The target is a gluconokinase from Microbacteriaceae, an enzyme that phosphorylates gluconate.

Its sequence, possibly a single domain, is: MGVSGSGKSTIARMLAIELHVPFVEADDLHPTENKDRMRQGLPLDDEHRRPWLRTVAEHLQVAAIEQGTAVAACSALKRAHRDVLREVIPSVFFVYLAGRQDEIAERISDRKHEFMPASLLGSQFDALEAPGDDEEHLKVSISPAPAQIVFEIVAHLSSRFGRTPHGALSDSDHAGLRRTV

The starting binder, a 64-residue miniprotein, is: MNLNLEKFQREFFKKYKKEFLDVFYKKKEEGEDYDFQSILKEFIKEKLGIELSDEDLYFRYIIV

Structure prediction before any mutation:
Amino acid sequence: MGVSGSGKSTIARMLAIELHVPFVEADDLHPTENKDRMRQGLPLDDEHRRPWLRTVAEHLQVAAIEQGTAVAACSALKRAHRDVLREVIPSVFFVYLAGRQDEIAERISDRKHEFMPASLLGSQFDALEAPGDDEEHLKVSISPAPAQIVFEIVAHLSSRFGRTPHGALSDSDHAGLRRTV
Amino acid sequence: MNLNLEKFQREFFKKYKKEFLDVFYKKKEEGEDYDFQSILKEFIKEKLGIELSDEDLYFRYIIV
Repeated sequence: MGVSGSGKSTIARMLAIELHVPFVEADDLHPTENKDRMRQGLPLDDEHRRPWLRTVAEHLQVAAIEQGTAVAACSALKRAHRDVLREVIPSVFFVYLAGRQDEIAERISDRKHEFMPASLLGSQFDALEAPGDDEEHLKVSISPAPAQIVFEIVAHLSSRFGRTPHGALSDSDHAGLRRTV
Repeated sequence: MNLNLEKFQREFFKKYKKEFLDVFYKKKEEGEDYDFQSILKEFIKEKLGIELSDEDLYFRYIIV
């Protein structure tokens, strides 16, 4: 989760490849009404987002059937949005891609040769509600290269969940967590 | 029942994925309160006679 241009789709795709699991692009799952509104420059409210977010969660359930895990890219900027997802998939784990507005603006410029209006990026930062301590999440800086970001995520997931969800957490998790930098 | 979750899920769903999804979506249309994991456990029991616990079918959903 994170603002547009934080690298959600890039990191999520790379993570899914590393884990050998399916990837879901949440933006592809908007109903036609939402897509039409976005094309017209009209905002989506929570009434428009709720059915979309439920669809994202359902696609994650279906995608995870074979491998036990699936990864999605989704902005999920507000706690209320994350709460809709948790209604369907209570065990969902969020990776928050955190960066300053200037870092993200520069990153967009470098990657796509596209201009993002300052007002659009600013409005996303205004909407951003970082995950609380009561939410299952990992906060990751966008400053490192994408491969390093993915490595940090994989290391954390291994420490937290082990090799299998069926209680395979072991002594390797403790060794990784005890080291100081 | 102790299963290798990853191997079991891959092998089972190579054969039964389409049939399971047809059942799941039909139950979703018929009921307001469906539970994905409960429907899956019932389906596996019907196909294989194997009764799984909640711990045997652990799913991880990651959102970036």

The site is a largely hydrophobic groove between the target's Ala70–Cys74 and Phe93–Val95 strands, flanked by a helix bearing Ile65. The binder lays its terminal strand, Arg60 to Val64, in the groove, while its helices cover that target helix. Every structure and effect described here comes from computation, and none is measured. Each trial makes two swaps in the incumbent, the best binder so far.

Is the variant with Phe24 to His and Val64 to Gln worse at binding than the incumbent? Yes, it is predicted to be worse. Helix position 24 only grazes the target either way. At the strand's tip, Gln64 keeps valine's backbone hydrogen bonds and its contacts with target Ile11, Ala12, Val95 and Leu97. A polar amide probably suits this greasy pocket poorly, though neither swap is tested alone.

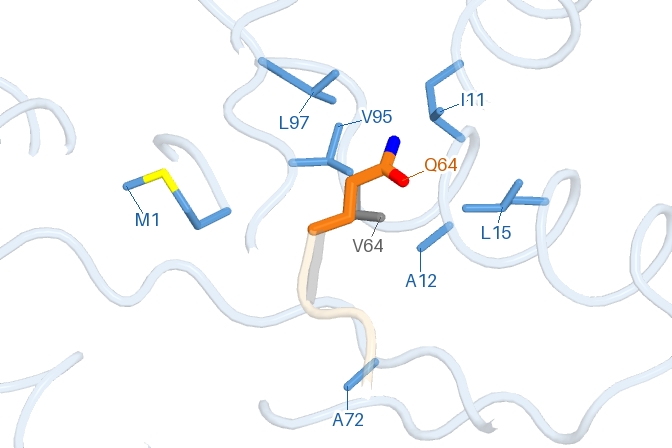
Val64 to Gln near target Ile11, Ala12, Val95 and Leu97, with the old side chain gray, the new one orange and target residues blue. Throughout, dashed lines are the polar contacts of just the one model drawn; a bond that most other predictions lack is treated as absent in the text.

Do Lys17 to Val and Tyr25 to Asp improve the fit to the target? No, predicted binding worsens. In the first helix, Lys17 rests against target Glu66, whereas valine just brushes Ile65. Asp25 gives up tyrosine's faint contact with target Glu58 and Val62, and may bring unwelcome negative charge to an acidic neighbourhood.

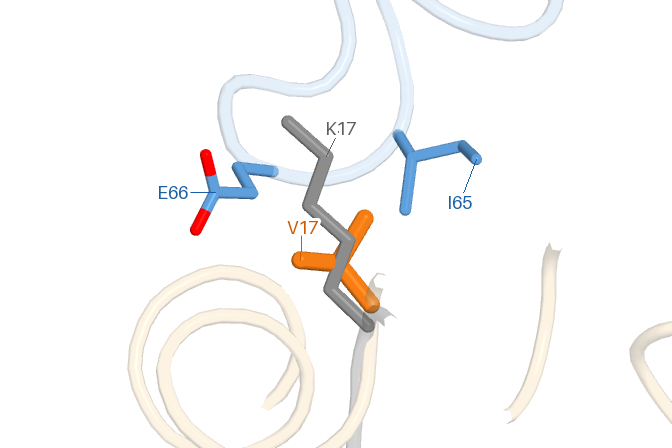
Lys17 to Val, with target Ile65 and Glu66.

Do Phe13 to Leu and Tyr61 to Ala favour or disfavour binding? They strongly disfavour it in the prediction. Leu13, in the first helix, still meets target Glu66 but loses Ile65. On the strand, Tyr61 lies among target Leu60, Gln61, Ala64, Ile89 and Val92, and alanine no longer reaches Gln61 or Ala64. Both swaps remove a ring, plausibly leaving gaps.

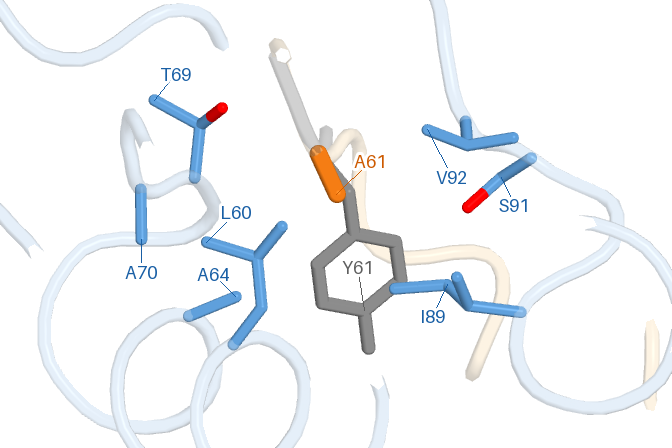
Tyr61 to Ala, with target Leu60, Ala64, Ile89 and Val92.

Should we worry about Tyr58 to Val with Arg60 to Ile? No, they seem to leave modelled binding about the same. Val58, in the loop before the strand, loses tyrosine's contact with target Pro165 and only skims Gly68. Ile60 preserves arginine's backbone hydrogen bonds to target Gly68 and Ala70 and its packing against Thr69 and Phe161, suggesting the charge is dispensable. The incumbent stays.

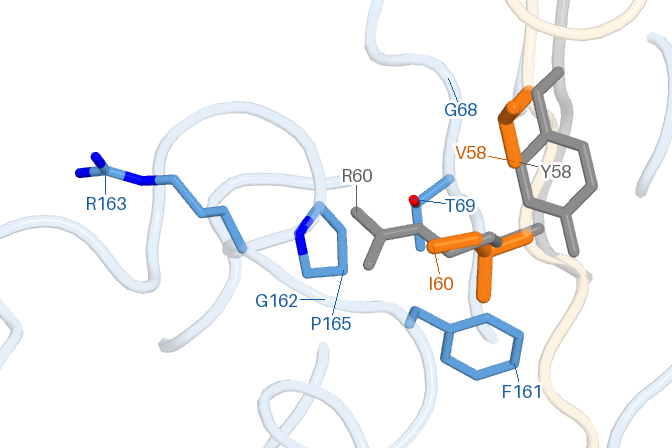
Arg60 to Ile and Tyr58 to Val, with target Gly68, Thr69, Phe161 and Pro165.

Is it true that Phe20 to Trp and Tyr61 to Asn strengthen binding? No, binding is predicted to weaken. Trp20, in the first helix, makes less contact with target Ile65 than phenylalanine does. Asn61 hydrogen-bonds to the backbone of target Ala70 but lets go of Gln61, Ala64 and Val92. The binder shifts, and its Arg60 loses a backbone bond to target Ala70. The new polar contact apparently cannot repay these losses.

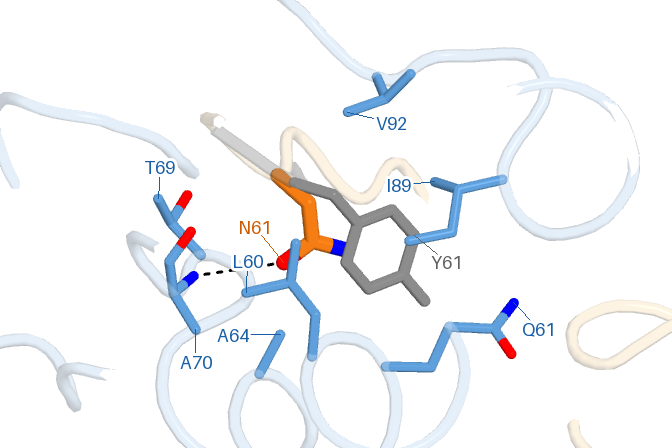
Tyr61 to Asn, with target Leu60, Ala64, Ala70 and Ile89.

Does the variant with Ile62 to Gly and Val64 to Met bind less well? Yes, far less well by prediction. Glycine removes the side chain lying against target Val71 and Leu157, and Met64 leaves valine's pocket for target Ala72, Leu85 and Phe94. As the binder shifts, both positions lose their backbone bonds to the target's Ala70–Cys74 strand and pair with the opposite one. Glycine's flexibility and methionine's length could each contribute.

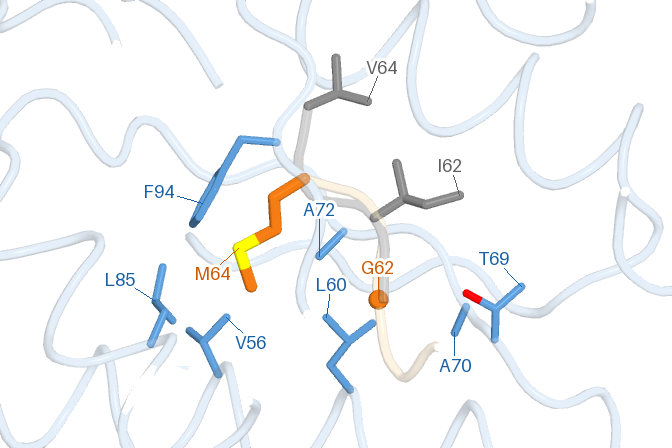
Val64 to Met and Ile62 to Gly, with target Ala70, Ala72, Leu85 and Phe94.

Do Gln9 to Asp and Arg10 to Glu make the surfaces more complementary? No, computed binding worsens. In the first helix, Gln9 hydrogen-bonds to the backbone of target Ile65 and Arg10 leans on target Gln67. Neither replacement holds a lasting contact. Two new acids may sit badly near target Glu66, even though binder Lys17 gains a salt bridge to it.

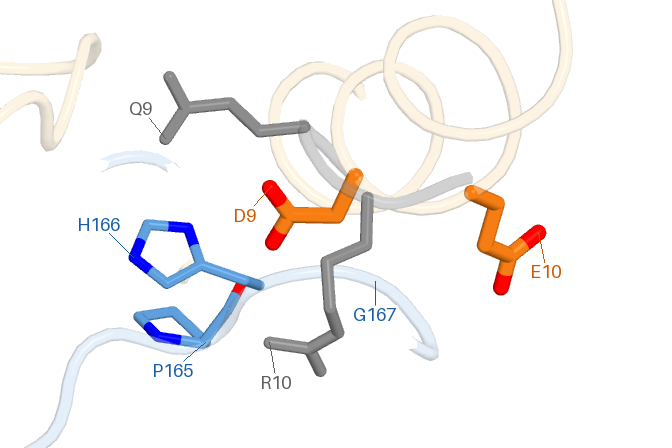
Gln9 to Asp and Arg10 to Glu, with the old binder laid onto the new pose and target Pro165, His166 and Gly167 drawn.

What do Lys17 to Gln and Phe59 to Ile do for binding? They are predicted to disfavour it. Gln17 retains only a trace of lysine's contact with target Glu66. Phe59, just before the strand, covers target Ala64, Ile65 and Gly68, while isoleucine merely grazes Ala64, Gly68 and Ser91. Either swap could be responsible.

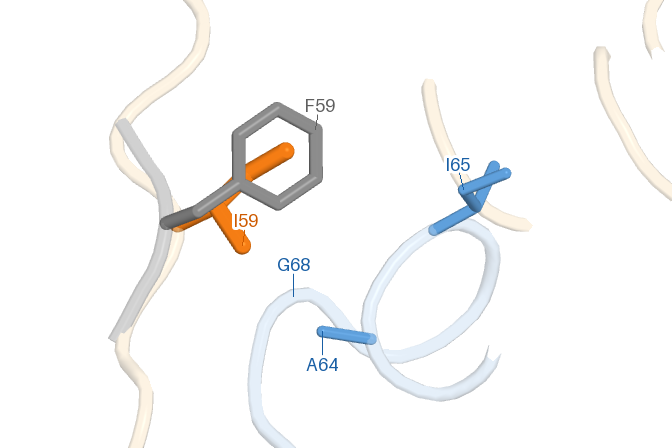
Phe59 to Ile, with target Ala64, Ile65 and Gly68.

Are Lys17 to Ala and Arg60 to Asn cause for concern? No, predicted binding hardly moves, and the incumbent stays. Ala17 still sits against target Glu66, so lysine appears not to be essential. Asn60 loses target Phe161, but keeps the backbone bonds and adds a hydrogen bond to target Thr69. Again the backbone seems to matter most at position 60.

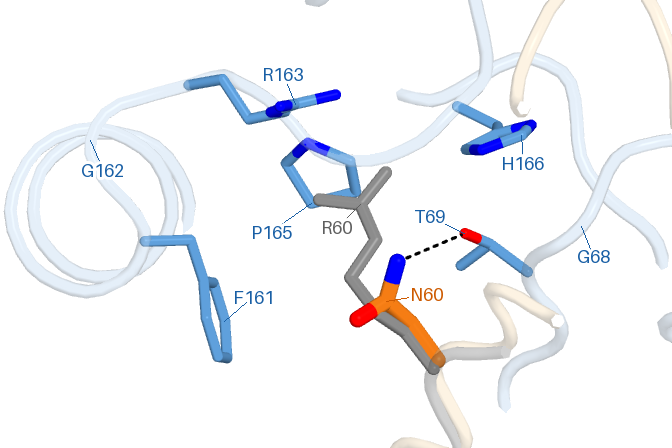
Arg60 to Asn, with target Gly68, Thr69 and Phe161.

True or false: do Phe13 to Arg and Lys17 to Gly strengthen binding? False; modelled binding gets weaker. Arg13 keeps phenylalanine's contacts with target Ile65 and Glu66, hydrogen-bonds to their backbones and reaches Gln67. Gly17 loses target Glu66 and may loosen the binder's helix, as glycine often does. The added contacts bring no net gain.

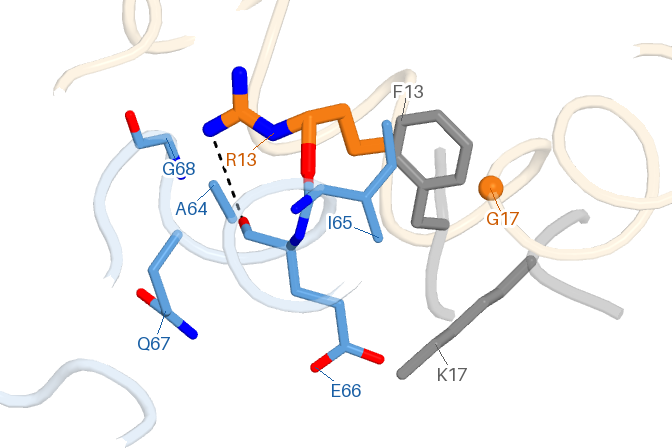
Phe13 to Arg and Lys17 to Gly, with target Ile65, Glu66 and Gln67.

Is binding worse with Gln9 to Ile and Tyr61 to His? No, it is predicted to be about equivalent, so the incumbent stays. Ile9 gives up the hydrogen bond to target Ile65, which therefore looks expendable. His61 loses target Ala64 and Val92 but keeps Leu60, Gln61 and Ile89. Its flat ring may stand in for tyrosine's as alanine and asparagine cannot.

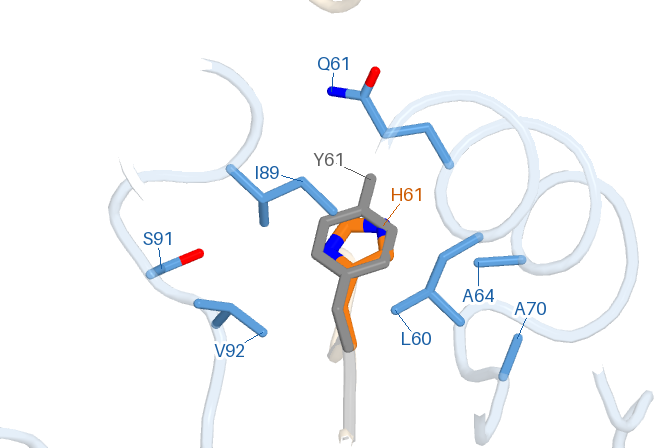
Tyr61 to His, with target Leu60, Gln61 and Ile89.

Do Glu55 to Asn and Val64 to Trp improve complementarity? No, predicted binding worsens sharply. Loop position 55 has no persistent target contact in either form. Trp64 keeps all of valine's contacts and adds target Leu15 and Ile153, yet its bulk probably crowds the pocket. With glutamine and methionine also in losing variants, this position seems to want a small hydrophobic residue.

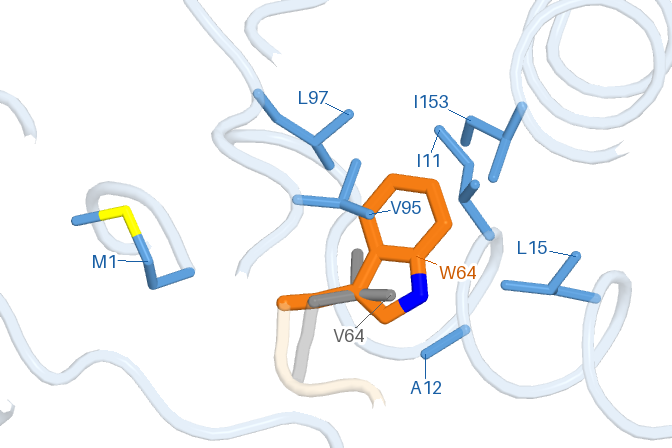
Val64 to Trp, with target Ile11, Leu15, Val95, Leu97 and Ile153.

Do Glu55 to Ile and Ile62 to Leu favour binding or disfavour it? By prediction they do neither, and the incumbent stays. Position 55 remains clear of the target. Leu62 keeps isoleucine's backbone bonds and its packing on target Val71 and Leu157, adding Thr69 and Phe93. Unlike glycine, a similar aliphatic side chain appears to serve.

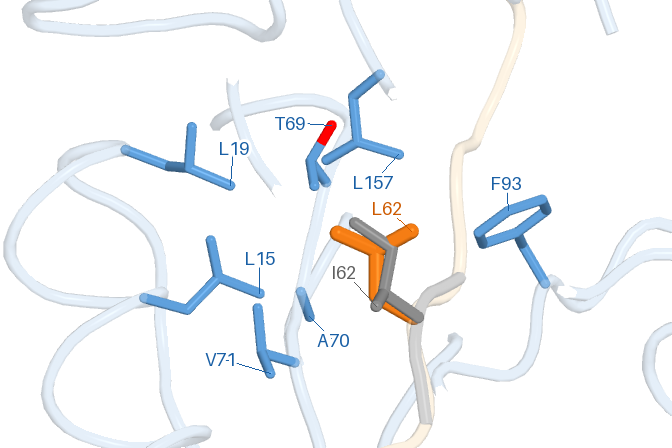
Ile62 to Leu, with target Thr69, Val71, Phe93 and Leu157.

Is there reason to worry about Tyr58 to Trp with Tyr61 to Leu? Yes, binding is predicted to worsen. Trp58 leaves target Pro165 and only brushes Gly68 and Thr69. Leu61 touches the same target residues as histidine does, but binder Arg60 loses its backbone bond to target Ala70. Ring shape may matter more at position 61 than greasiness, though Trp58 could share the blame.

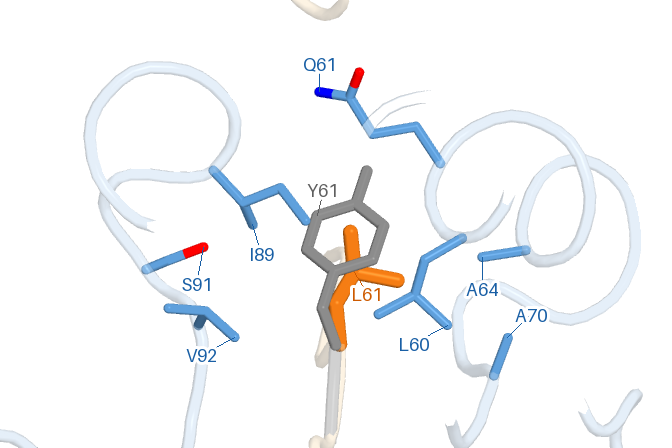
Tyr61 to Leu, with target Leu60, Gln61, Ala64 and Ile89.

Is it true that Phe24 to Trp and Phe59 to Leu strengthen binding? Yes, predicted binding improves, and both swaps enter the incumbent. Trp24 has no lasting target contact, and Leu59 keeps only Ala64 of phenylalanine's target partners. Elsewhere, binder Lys17 gains packing on target Ile65 and a salt bridge to Glu66, while binder Tyr58 meets target Gly68. The binder may settle better, but that bridge also appears in losing variants, and the contacts give no clear explanation.

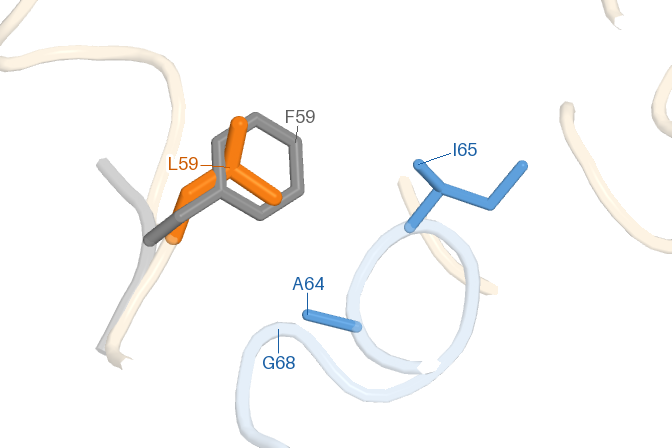
Phe59 to Leu, with target Ala64, Ile65 and Gly68.

Is the variant with Gln37 to Asn and Ser53 to Lys worse at binding than this new incumbent? No, it is predicted to be better, and both swaps are kept. Position 37, in the second helix, and position 53, in a loop, make no sustained target contact before or after. Binder Lys17 even loses its packing on target Glu66, so the contacts do not explain the gain.

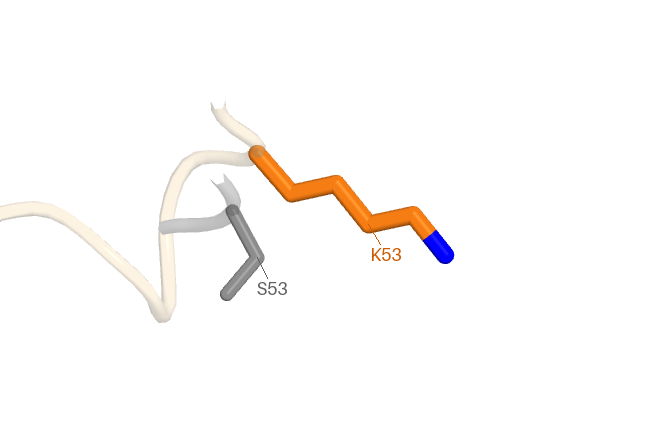
Ser53 to Lys, with no target residue near enough to draw.

The best design overall carries Trp24, Asn37, Lys53 and Leu59. It is predicted to bind better than the start, with a confidently modelled interface.

Its sequence is: MNLNLEKFQREFFKKYKKEFLDVWYKKKEEGEDYDFNSILKEFIKEKLGIELKDEDLYLRYIIV

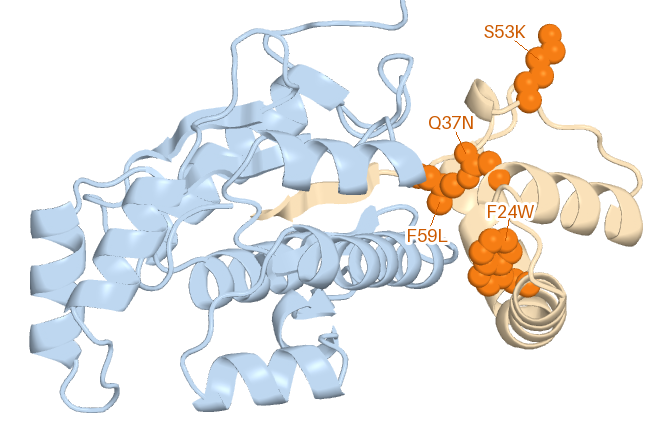
The final complex, with the target pale blue, the binder pale orange and side chains that differ from the start as orange spheres.

For this target, the predictions favour a binder strand paired by backbone hydrogen bonds to both sides of the groove. Along it they favour a flat ring at 61, isoleucine or leucine at 62 and compact valine at 64, while position 60 tolerates variety. Ile63, never varied, packs among target Leu60, Leu85 and Phe94. Binder Phe13, Phe20 and Phe36 cover target Ile65 in the best design, and Leu59 rests on target Ala64. Although paired swaps leave individual causes uncertain, the predictions argue against polar or bulky residues at 64, small or aliphatic ones at 61, glycine at 17 or 62, and added acids on the first helix's target-facing side.